# Minibinder design against a DUF3019 domain-containing protein

The target is a DUF3019 domain-containing protein from Gammaproteobacteria.

Target sequence: MWLCLIAFGACRVLAQQPQHNVELNVVPRICILSEDSKECDEKVHLVWESAEIRSVCLYQGVDSIPLQCWENVSTGELNYSLSVDESVEFQLRDYHNDLIVLANTEFKVVHDKKKYRRSRRNPWSFF

Starting binder sequence: QRYRYDDFEYVYRNGRYYFYFNYRNRRYPFYYDYRRRGLSREQLRRIVRIFREFIREEEERRQQ

Predicted complex (target, then binder):
Amino acid sequence: MWLCLIAFGACRVLAQQPQHNVELNVVPRICILSEDSKECDEKVHLVWESAEIRSVCLYQGVDSIPLQCWENVSTGELNYSLSVDESVEFQLRDYHNDLIVLANTEFKVVHDKKKYRRSRRNPWSFF
Amino acid sequence: QRYRYDDFEYVYRNGRYYFYFNYRNRRYPFYYDYRRRGLSREQLRRIVRIFREFIREEEERRQQ
């Protein structure tokens, strides 16, 4: 009895995650931000594809307003301008129920690490 | 002008470096937002290491 309640998460894992047969991609996928730059400024190309005809909306992160929606198609694309200093998630959600995330991707921002960033705060900060 | 380092090709265009890596008929375009022209060997080594880690992660995600 008790093991069944504790195993609810395990039952989820054994039932496998649902697959929507939807793919979302962003190009480019990664920006390495140097210390000389404040933000990654890039025009990205977002493309989604589905095995089925769907109605969907594309979102940036957890925003409540979509960037663009499509109705009754199996693919879509958008050119979108970013100016960011941290990684950004994009989500493709169901048109009728925006709680259903069909696919996601990430525009990754990686900060270029330099040696003096490590040494700047620890040994010398006591002085 | 197009340059090479390791398995990557790269160009400097519009104040940015664009890197291209072909793996199993996939082209991985990345960019390095660096306002100065000229990359040191140390920067190239770090950038390529970051790109290789990203490619590894993407290949794992695709297999899932």

All structures here are computed, and every statement about binding is a prediction from a modeled interface, not a measurement.

## Round 1: Y31V

With Y31V, in strand 4, the binder is predicted to bind far more tightly, and this design becomes the baseline. The starting design cannot be placed reliably on the target. Now the binder's Val31 rests against target Pro28 and Cys31, and its backbone hydrogen-bonds to that of target Ile30 and Ile32. Valine is compact and suits strands, so it may let the two backbones pair where tyrosine is too bulky.

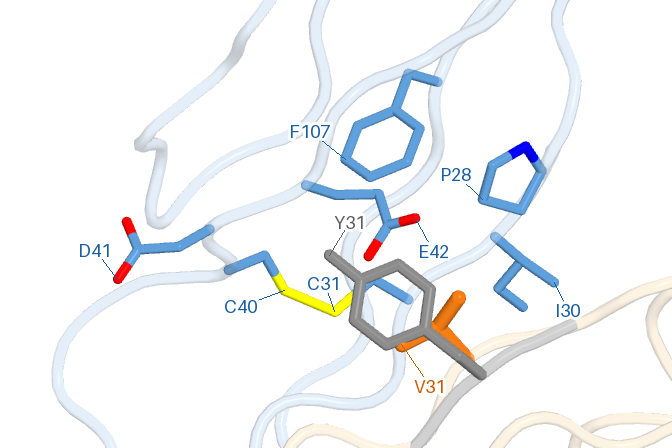
Y31V, with the old side chain in gray, the new one in orange and target residues, including Pro28, Ile30 and Cys31, in blue. These views use one predicted model apiece and draw its polar contacts as dashes; a bond that most other predictions lack is treated as absent in the text.

## Round 2: I50L

The calculation disfavors I50L, in the binder's helix 1, so the baseline stands. Ile50 touches target Ile32 and Val110, whereas leucine reaches only Ile32. The two side chains are equally large, which suggests that isoleucine's branching is what lets it span this hydrophobic patch.

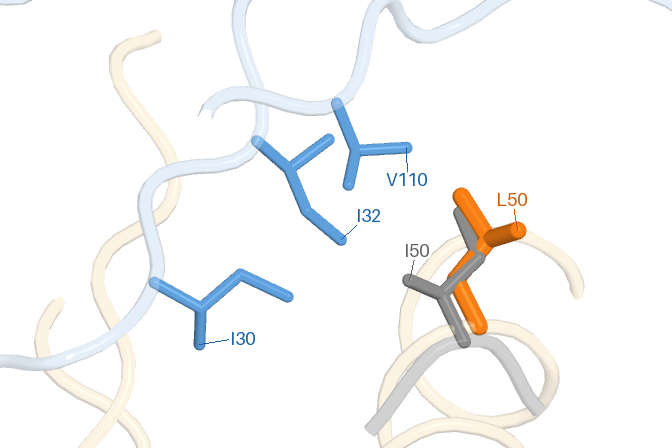
I50L beside target Ile30, Ile32 and Val110.

## Round 3: R46N

R46N, in helix 1, leaves predicted binding about the same and is not adopted. The salt bridge from binder Arg46 to target Asp112 gives way to a hydrogen bond from asparagine, and binder Tyr32 loses its packing against Asp112. A neutral polar contact can apparently stand in for the charge pair.

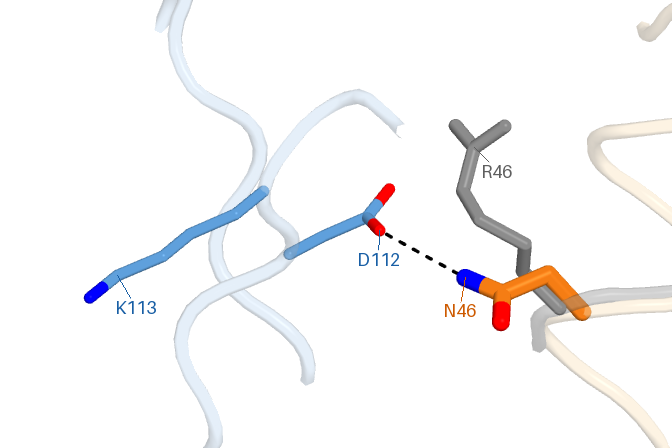
R46N near target Asp112 and Lys113.

## Round 4: I47L

The I47L design is predicted to bind more weakly, and Ile47 stays. Either side chain at this helix position touches target Ile32. The losses come elsewhere, as binder Pro29 parts from target Val27 and binder Phe51 from target Ile30. Leucine's different shape may shift how the binder sits on the target strand.

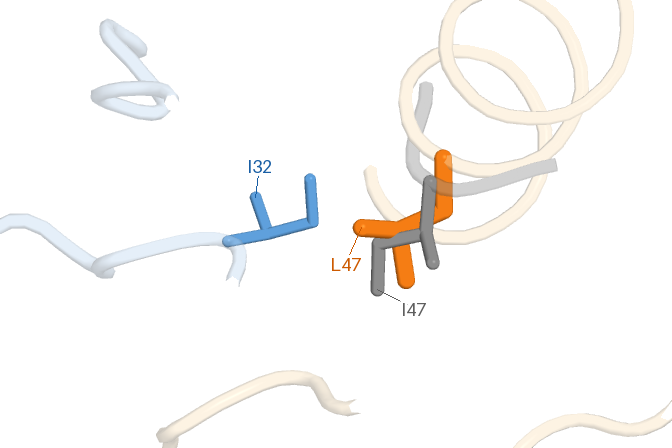
I47L next to target Ile32.

## Round 5: I50S

I50S is computed to be highly unfavorable and is dropped. With serine in place of the binder's Ile50, the model no longer finds a dependable binding arrangement. A small polar side chain probably cannot cover target Ile32 and Val110, a greater deficit than with leucine, which still reaches Ile32.

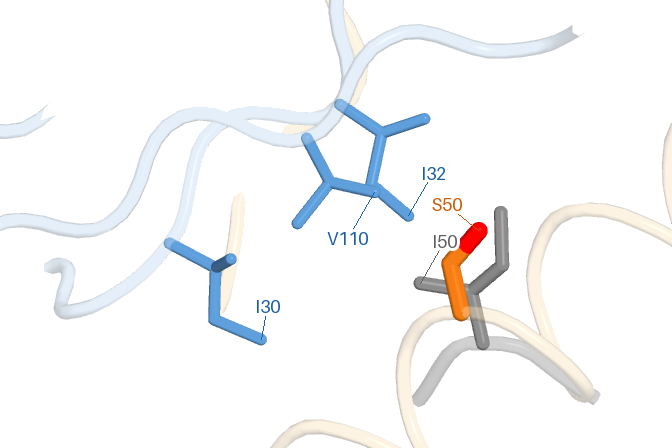
I50S with target Ile30, Ile32 and Val110.

## Round 6: Y34T

Y34T, in the loop after strand 4, is disfavored by the calculation and left out. The binder's Tyr34 lies against target Ser34, while threonine only grazes target Ser34, Asp36 and Ser37. Binder Asp33 gains contact with target Cys40, and binder Arg35 with target Asp36 and Ser37, but these additions seem not to replace the ring's broad surface.

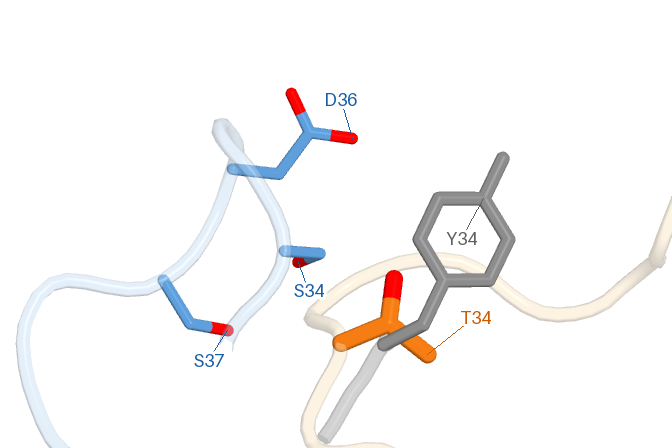
Y34T alongside target Ser34, Asp36 and Ser37.

## Round 7: R46Q

With R46Q the design is predicted to bind much more weakly, so the baseline keeps Arg46 and its salt bridge to target Asp112. The glutamine variant has no trustworthy placement on the target. Lost charge alone is an unlikely cause, since neutral asparagine is tolerated, and the contacts do not explain why the two amides differ.

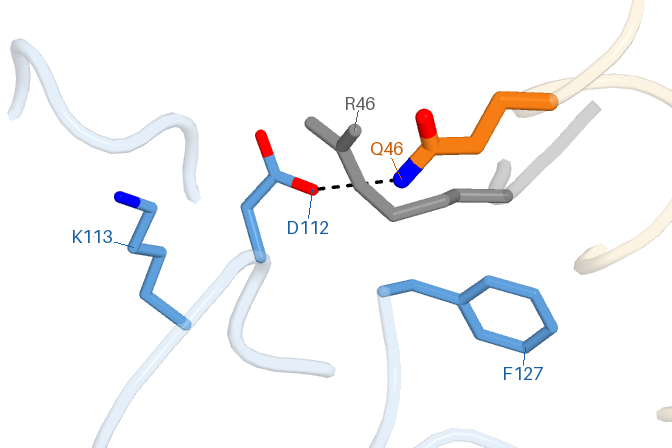
R46Q with target Asp112, Lys113 and Phe127.

## Round 8: F54M

The swap F54M, in helix 1, is computed to be unfavorable and is not kept. The binder's Phe54 meets target Arg29, Ile30 and Lys108, and methionine retains Ile30 and Lys108 but misses Arg29. A flat ring may suit the long arginine side chain better than a flexible chain does.

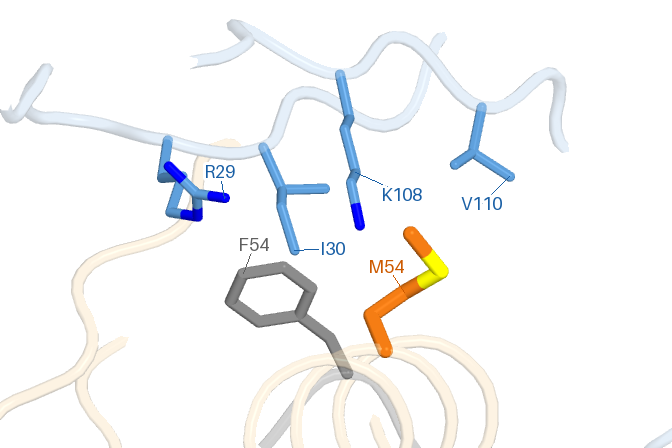
F54M among target Arg29, Ile30, Lys108 and Val110.

## Round 9: D33F

The calculation is essentially indifferent to D33F, in strand 4, and the baseline is unchanged. Like the binder's Asp33, phenylalanine pairs through its backbone with target Ile32 and Ser34 and touches target Leu33. It gives up the hydrogen bonds to target Ser37 and the Asp41 backbone, while binder Val31 and Tyr32 lose packing with target Cys31 and Asp112, respectively. The preserved strand pairing may matter more here than the aspartate side chain.

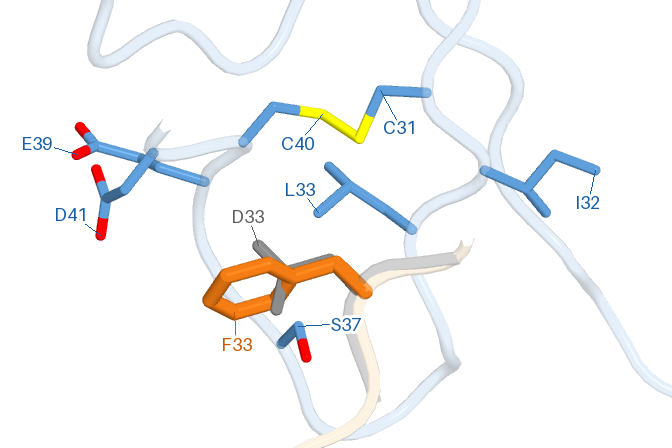
D33F near target Ile32, Leu33, Ser37, Cys40 and Asp41.

## Round 10: Y32N

Weaker binding is predicted for Y32N, in strand 4, which is set aside. The binder's Tyr32 covers target Ile32, Ser34 and Asp112 and hydrogen-bonds to Asp112, but asparagine merely brushes Ile32. Binder Tyr34 picks up a hydrogen bond to target Asp112, yet binder Tyr18 loses target Glu42 and binder Asp33 loses its backbone pairing with target Ser34. Asparagine is probably too short to fill the ring's place.

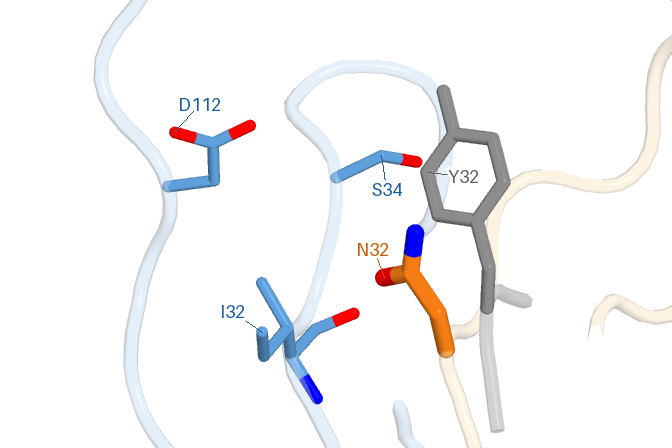
Y32N with target Ile32, Ser34 and Asp112.

## Round 11: R16F

R16F, in strand 3, is strongly disfavored by the calculation and is discarded. The binder's Arg16 forms a salt bridge with target Glu42 and a hydrogen bond to the backbone of target Asp41. Phenylalanine can make neither, which likely explains why the modeled complex becomes uncertain.

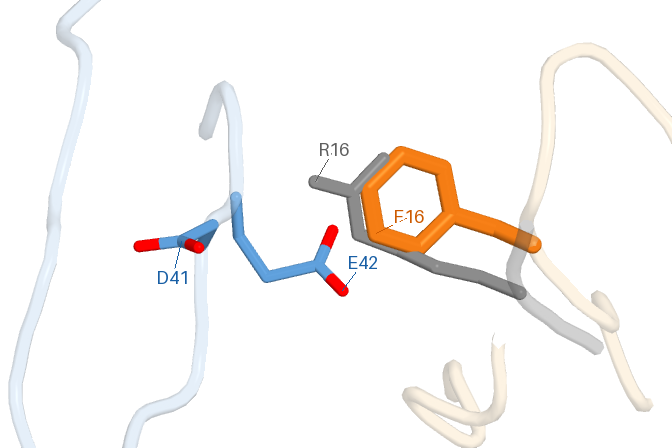
R16F beside target Asp41 and Glu42.

## Round 12: Y32A

Y32A is predicted to bind more weakly than the baseline, so the binder retains Tyr32. Alanine has only slight contact with target Ile32 and none with Ser34 or Asp112. Binder Tyr34 and Arg35 gain hydrogen bonds to target Asp112 and Ser37, respectively, while binder Phe54 loses target Lys108. As with asparagine, new bonds from the loop appear not to make up for the missing ring.

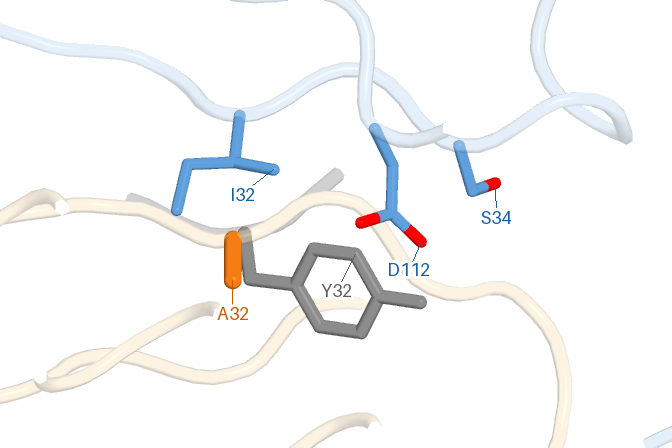
Y32A with target Ile32, Ser34 and Asp112.

## Round 13: R16Y

The calculation finds R16Y very unfavorable, and the binder keeps Arg16. Tyrosine has a hydroxyl that could donate a hydrogen bond, yet the binder again lacks a credible placement. Both aromatic results suggest that target Asp41 and Glu42 call for arginine's positive charge, its flexible reach, or both.

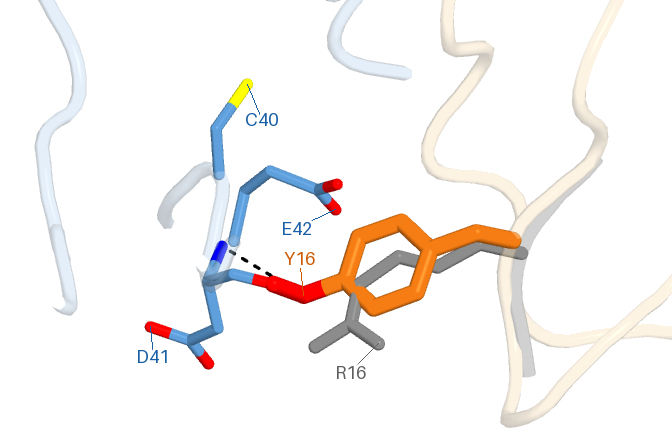
R16Y near target Cys40, Asp41 and Glu42.

## Round 14: F30M

With F30M, in strand 4, the design is predicted to bind much more tightly and becomes the new baseline. The binder's old and new side chains both lie against target Ile30. Elsewhere, binder Asp33 gains contact with target Cys40 and binder Phe54 loses target Lys108. Flexible methionine may let the strands settle together more comfortably, though these small changes do not account for the size of the gain.

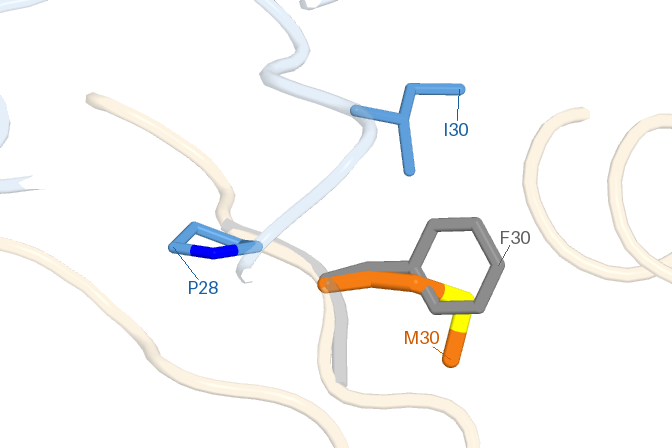
F30M next to target Pro28 and Ile30.

## Round 15: F54L

F54L is strongly disfavored against the updated baseline and is not carried forward. The binder's Phe54 touches target Arg29 and Ile30, whereas leucine touches Ile30, Lys108 and Val110. Binder Ile50 loses target Val110, and binder Arg16 gains a salt bridge to target Asp41. As with methionine, losing Arg29 may be the cost, and the added contacts evidently do not offset it.

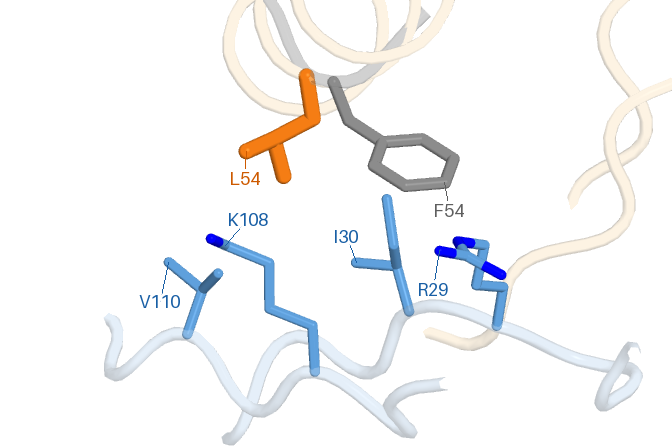
F54L among target Arg29, Ile30, Lys108 and Val110.

## Round 16: D33Q

The calculation favors D33Q, and the swap joins the baseline. The binder's Gln33 keeps the backbone pairing with target Ile32 and Ser34, the packing with Leu33 and Cys40, and the hydrogen bond to the Asp41 backbone. Only the side-chain bond to target Ser37 goes, so no new contact explains the gain. Removing a negative charge near target Glu39 and Asp41 may help, provided some polar bonding survives, as it does with glutamine but not with phenylalanine's side chain.

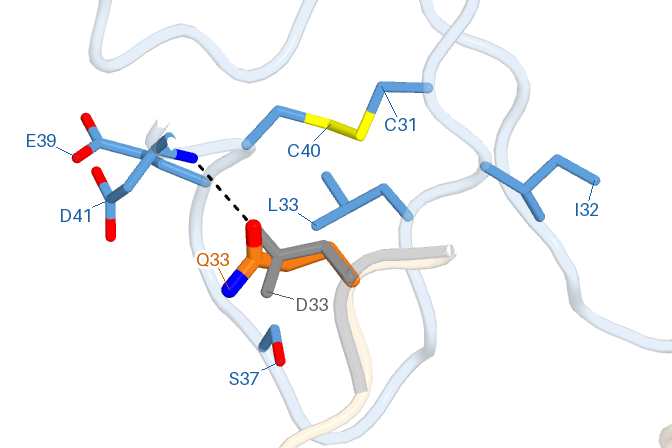
D33Q near target Leu33, Ser37, Glu39, Cys40 and Asp41.

## Round 17: F51V

Far weaker binding is predicted for F51V, in helix 1, so the baseline holds. The binder's Phe51 spans target Ile30 and Ile32, while valine only just reaches Ile32. The smaller side chain probably leaves a gap between the helix and the target's hydrophobic strand.

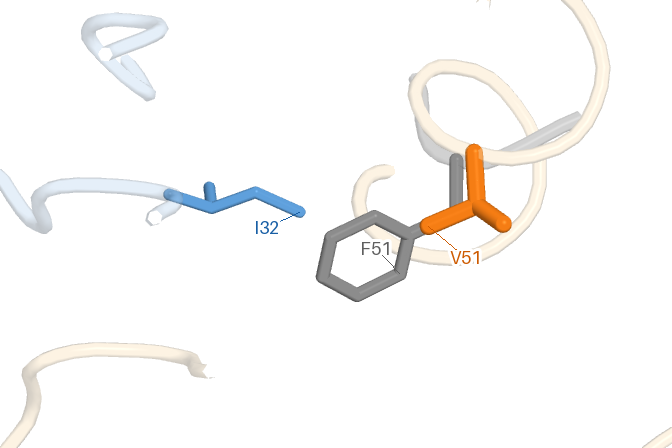
F51V beside target Ile32, with the old binder superimposed on the new pose.

## Round 18: F54I

F54I is computed to be unfavorable, and the binder's Phe54 remains. Isoleucine holds on to target Ile30 but not Arg29. Binder Arg46 gains packing with target Asp112, but binder Ile50 loses target Val110 and binder Glu57 loses its salt bridge to target Lys108. Methionine, leucine and isoleucine all miss Arg29, which points to the aromatic ring as the useful feature.

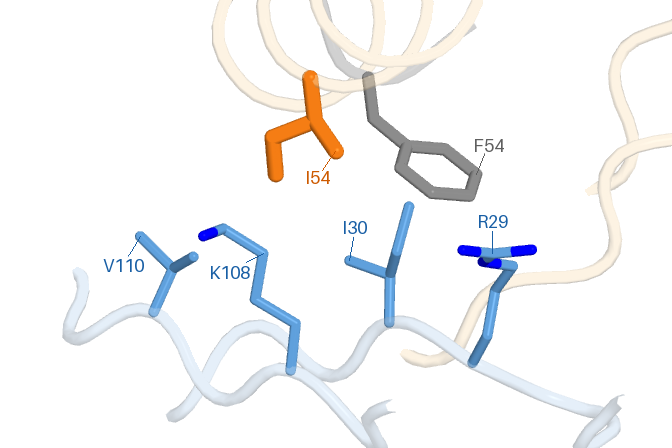
F54I among target Arg29, Ile30, Lys108 and Val110.

## The best design

The best design is the baseline from round 16, carrying Y31V, F30M and D33Q. It has a confidently modeled interface and is predicted to bind far more tightly than the start.

Final binder sequence: QRYRYDDFEYVYRNGRYYFYFNYRNRRYPMVYQYRRRGLSREQLRRIVRIFREFIREEEERRQQ

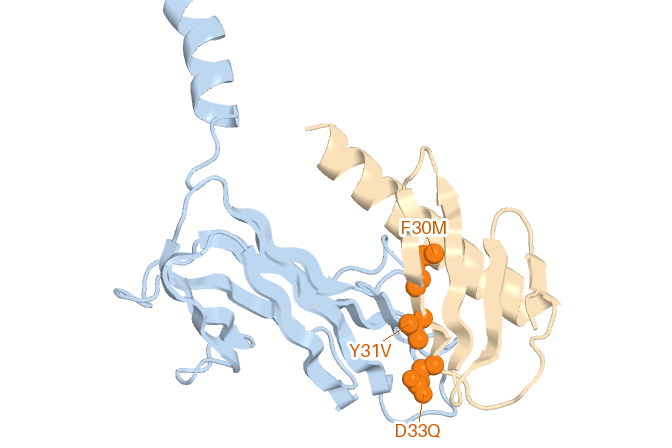
The final complex, with the target in pale blue, the binder in pale orange and the side chains that differ from the start as orange spheres.

## What this target wants from a binder

The predictions favor a binder strand that pairs backbone to backbone with the target from Ile30 to Ser34. Along that binder strand, they prefer compact Val31 to tyrosine, flexible Met30 to phenylalanine, and neutral, polar Gln33 to aspartate. Binder Tyr32 and Tyr34 do better as large rings than as the small residues tried.

The target's Ile30, Ile32 and Val110 form a hydrophobic patch, best covered in the models by binder Ile47, Ile50, Phe51 and Phe54, the last also reaching target Arg29. Shape matters as well as hydrophobicity: leucine for either isoleucine, a small residue at 50 or 51, and the non-aromatic residues tried at 54 are all disfavored.

Around this core, the predictions favor binder Arg16 facing target Asp41 and Glu42, where phenylalanine and tyrosine are to be avoided. Opposite target Asp112, binder position 46 accepts arginine or asparagine but not glutamine. Binder Tyr18, Pro29, Glu57 and Glu58 also meet target Glu42, Val27, Lys108 and Arg29, respectively, but no swap tests their contribution.